The starting design was a nanobody whose binding loops lay across a strand region and a neighbouring helix of its target, a ribosomal protein/NADH dehydrogenase domain-containing protein from Pucciniomycotina.

Target sequence: MASILRSQLPKSVKEIRFQFDSSFKPMNDFIKQTYPKIKSSNPNLPILIRPLNSISEPRCFVRLENGVEKRLGLNLFKSHEEIESNLSNLIQSS

Starting nanobody, numbered sequentially: QVQLVESGGGLVQAGGSLRLSCAASGRTIRHYVVGWFRQAPGKEREIVGAILFDGKTTYYADSVRGRVTISRDYAQNTVYLQMNSLKPEDTAVYYCAAGSGFYLGESGPEKEMEYWGQGTQVTVSS

In CDR3, Phe102 paired its backbone with target Arg71 and Gly73, Tyr103 and Leu104 lay against target Glu57, and Glu112 formed a salt bridge with that same Arg71. CDR2 covered the target's Leu76 and Phe77 and, with CDR1, reached the helix. None of these nanobodies was made or assayed; their structures and binding effects are all predictions. Each mutant was compared with the parent, meaning the best design up to that point.

The first mutant, S100N/E112V, had far weaker predicted binding. Ser100 had hydrogen-bonded to target Lys70, which asparagine only grazed, and valine gave up the salt bridge to target Arg71. Losing a charge pair was a plausible cause, but the substitutions were not separated.

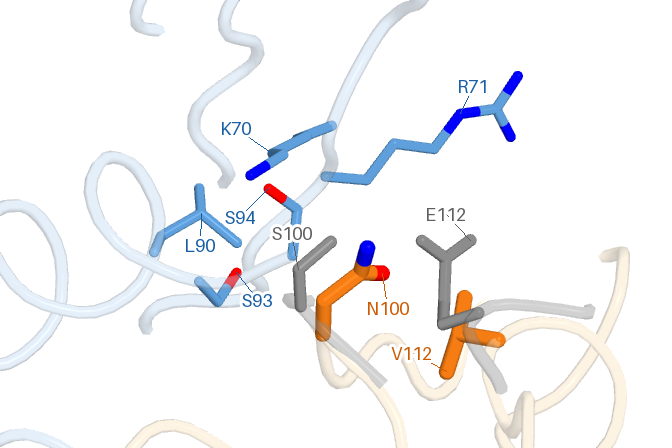
S100N/E112V near target Lys70 and Arg71, with old side chains gray, new ones orange and target residues blue. The close-ups each come from a single predicted structure, whose polar contacts are dashed; the text follows the consensus of the predictions, so the two can differ.

T57N left predicted binding about the same. Threonine had rested on target Leu76 and Phe77; asparagine kept Phe77 and added a hydrogen bond to target Glu82. The binder's Tyr59 and Phe102 also left Leu76, perhaps cancelling that gain.

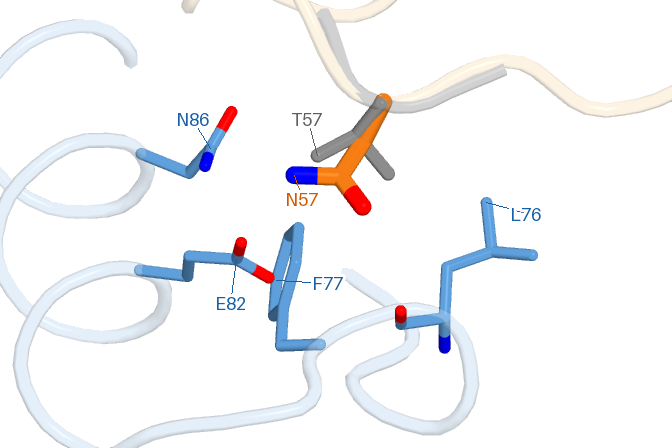
T57N beside target Leu76, Phe77 and Glu82.

With S100T, the prediction again hardly moved. Threonine lost serine's hydrogen bond to target Lys70 but lay against both that lysine and target Ser93, suggesting that the bond was dispensable.

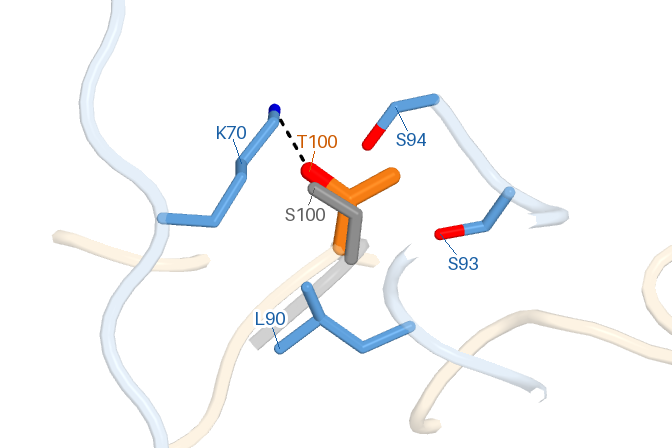
S100T with target Lys70 and Ser93.

D54N/T57N made no appreciable difference to predicted binding. Asp54's hydrogen bond to target Asn86 became a backbone bond from Asn54, while Asn57 traded contact with target Leu76 for hydrogen bonds to Glu82 and Asn86 on the helix.

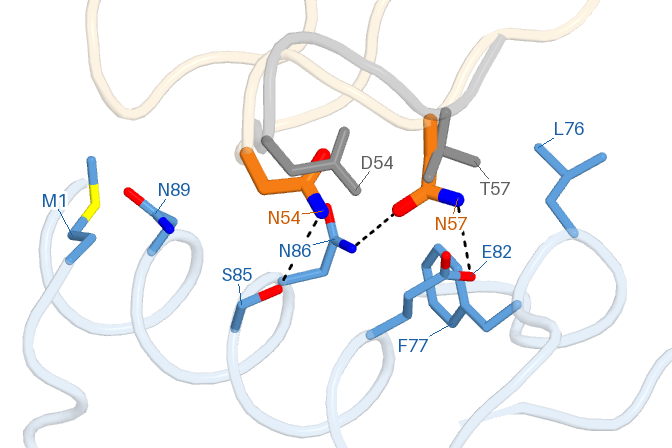
D54N/T57N near target Phe77, Glu82 and Asn86.

Predicted binding was weaker for L104S. Serine kept the backbone hydrogen bond to target Glu57 and added its own, but lost leucine's packing against that residue. The polar contact apparently did not replace the larger side chain's surface.

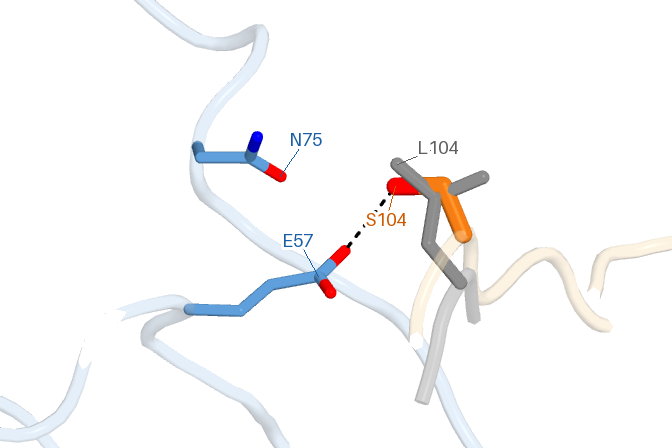
L104S with target Glu57 and Asn75.

L104V also weakened predicted binding. Valine preserved the backbone bond and the hydrophobic character, yet no longer rested on target Glu57, probably because it was too short.

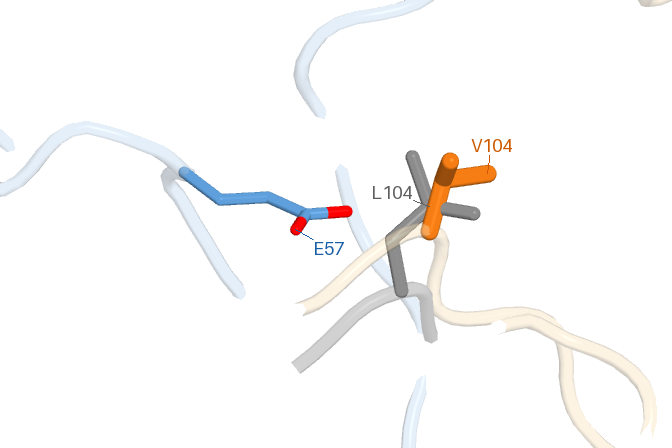
L104V beside target Glu57.

L52T came out roughly level with the parent in predicted binding. Leucine had covered target Leu76 and Phe77, whereas threonine merely brushed Phe77 and Asn86. New contacts elsewhere, including a backbone bond from binder Glu106 to target Arg71, may have compensated.

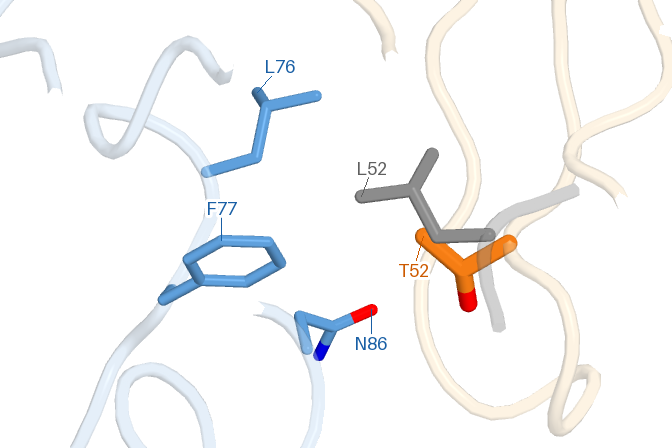
L52T near target Leu76, Phe77 and Asn86.

L104T gave weaker predicted binding. Like serine, threonine hydrogen-bonded to target Glu57 without packing against it. Smaller residues, polar or not, had all fallen short here, which pointed to leucine's reach as the useful property.

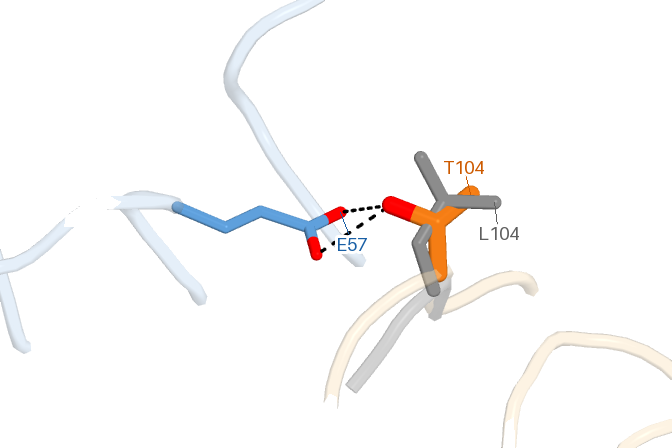
L104T beside target Glu57.

For S100H/F102M, predicted binding was much weaker. Histidine touched target Lys70 without serine's hydrogen bond. Methionine kept the backbone pairing with target Gly73, but lost the pairing with Arg71 and the ring's contact with Leu76. The ring may have helped seat the loop against the strand, although neither substitution was tried alone.

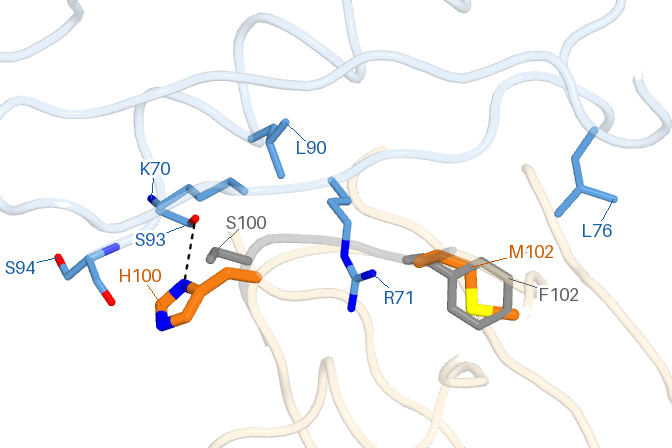
S100H/F102M with target Lys70, Arg71 and Leu76.

D54N on its own weakened predicted binding. Aspartate had hydrogen-bonded to target Asn86 and rested against it; the neutral amide only skimmed the helix. The same substitution had been tolerated alongside T57N, possibly because that pair kept CDR2 attached to Asn86. The starting design was still the parent.

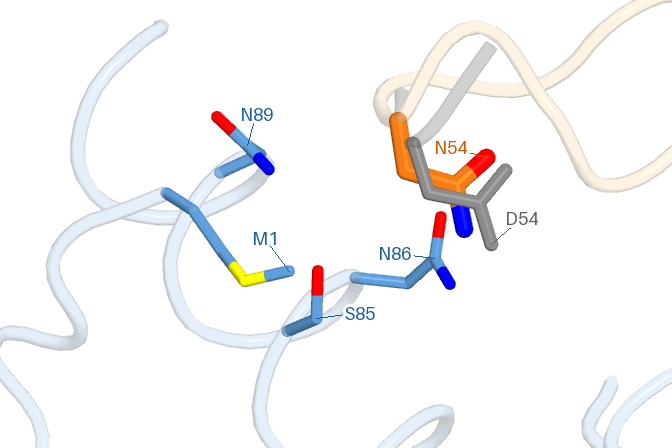
D54N near target Ser85, Asn86 and Asn89.

D54A/S100Y made predicted binding stronger and became the parent. Alanine gave up the bond to target Asn86, and position 100 exchanged target Lys70 for Ser93 and Ser94 at the end of the chain. Binder His31 also lost its contacts with target Asn89, Gln92 and Ser93. Tyrosine's broad ring may have outweighed these losses, but the credit could not be assigned to either substitution.

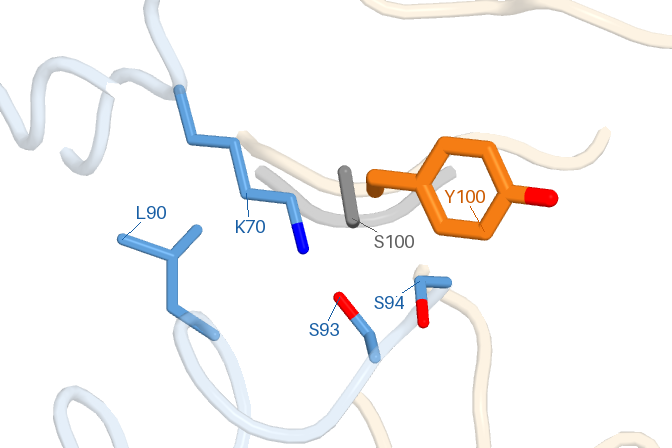
S100Y with target Lys70, Ser93 and Ser94.

Against this new parent, Y103F/E112M was predicted to bind far more weakly. Tyr103 had been hydrogen-bonding to target Arg59 and touching Phe61; phenylalanine, lacking the hydroxyl, did neither. Methionine still lay along target Arg71 but could not pair with its charge. Either loss could have mattered.

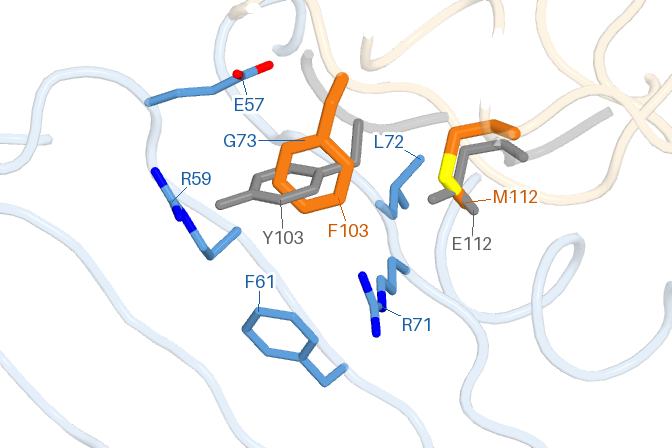
Y103F/E112M among target Arg59, Phe61 and Arg71.

A54T/E112S weakened predicted binding greatly. In the parent, Ala54 had hardly reached target Asn89, while Glu112 held target Arg71. Serine could not supply that salt bridge, but the mutant could not be placed reliably on the target, so no new contacts were available to explain the result.

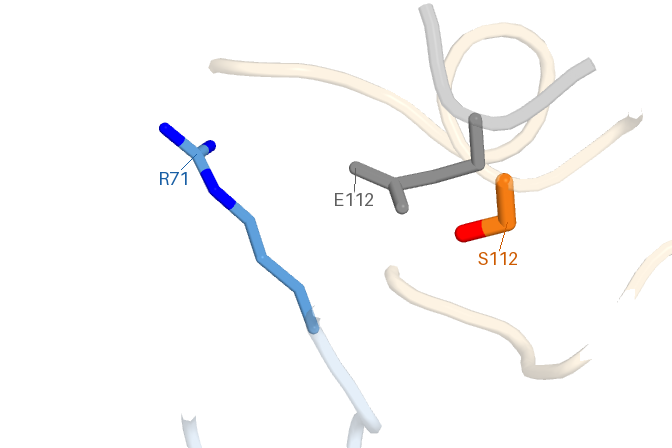
E112S and target Arg71.

Much weaker predicted binding followed F53S/K111E. Phe53 had lain across target Asn89, Leu90 and Ser93, and serine left that surface largely uncovered. Position 111 only grazed target Arg71 before and after. The missing ring seemed the likelier cause, though the charge reversal could have contributed.

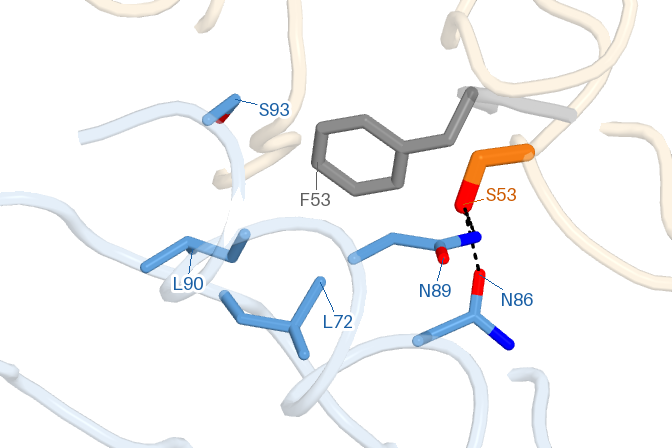
F53S near target Asn89, Leu90 and Ser93.

T57N, now added to D54A/S100Y, strengthened predicted binding and was carried forward. Asparagine gave up threonine's contact with target Leu76, stayed on Phe77, and hydrogen-bonded to Glu82 and Asn86, as an amide that both donates and accepts can do. Why had it been neutral earlier? Perhaps removing binder Asp54 had left target Asn86 in need of a partner. This time, too, the binder's Tyr59 and Phe102 stayed on target Leu76.

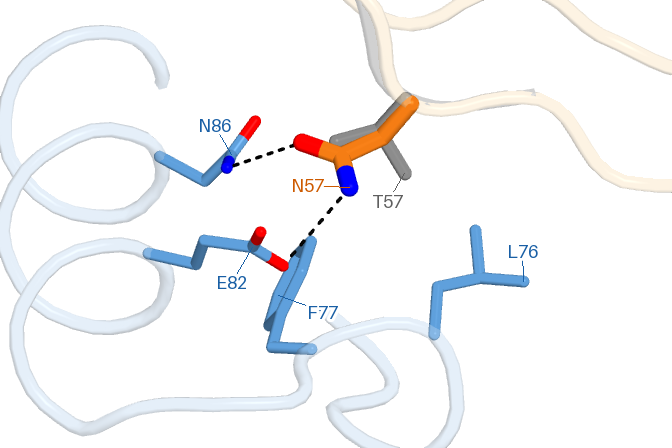
T57N with target Phe77, Glu82 and Asn86.

With F53K/Y100R, predicted binding became far weaker. Lysine kept contact with target Asn89 but not Leu90 or Ser93. Arginine left target Ser93 and Ser94 to touch Leu90 and bond to the backbone of Gln92, and binder Asn57 lost its bond to target Asn86. Taken together, flexible charged chains seemed poor replacements for the rings.

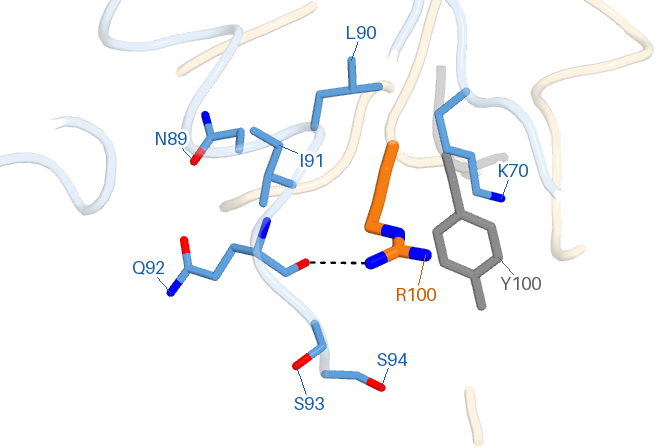
Y100R near target Leu90, Gln92, Ser93 and Ser94.

The best design overall was D54A/T57N/S100Y, with stronger predicted binding than the start and a confidently modelled interface.

Its sequence: QVQLVESGGGLVQAGGSLRLSCAASGRTIRHYVVGWFRQAPGKEREIVGAILFAGKNTYYADSVRGRVTISRDYAQNTVYLQMNSLKPEDTAVYYCAAGYGFYLGESGPEKEMEYWGQGTQVTVSS

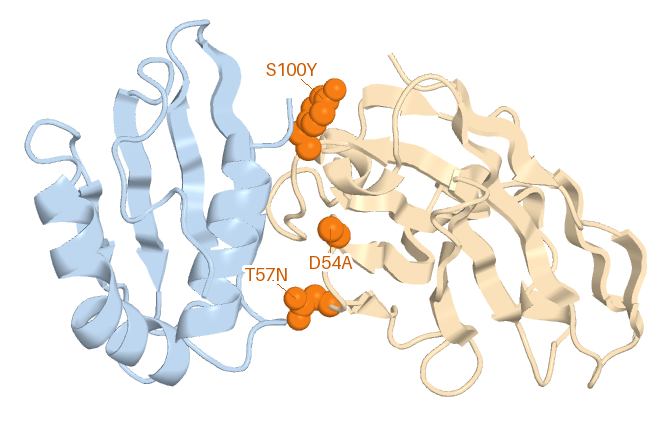
The whole complex, with the target pale blue, the binder pale orange and the D54A/T57N/S100Y side chains as orange spheres.

So what did this target want? Along its strands, the predictions favored a CDR3 that paired backbones through Phe102, spread Tyr103 over target Arg59 and Phe61, reached target Glu57 with Leu104, and offered the negative charge of Glu112 to target Arg71. On the helix and tail, they favored aromatic rings at binder positions 53 and 100 and, with Ala54 and Tyr100 in place, an amide at 57 linking target Glu82 and Asn86. Binder Leu52 and Tyr59 covered the hydrophobic patch around target Leu76, though position 52 tolerated threonine.

The predictions argued against shortening Leu104 or making D54N alone. They also disfavored every mutant that removed Glu112, replaced Phe53 or Phe102, or took the hydroxyl from Tyr103, although each of those warnings came from paired substitutions.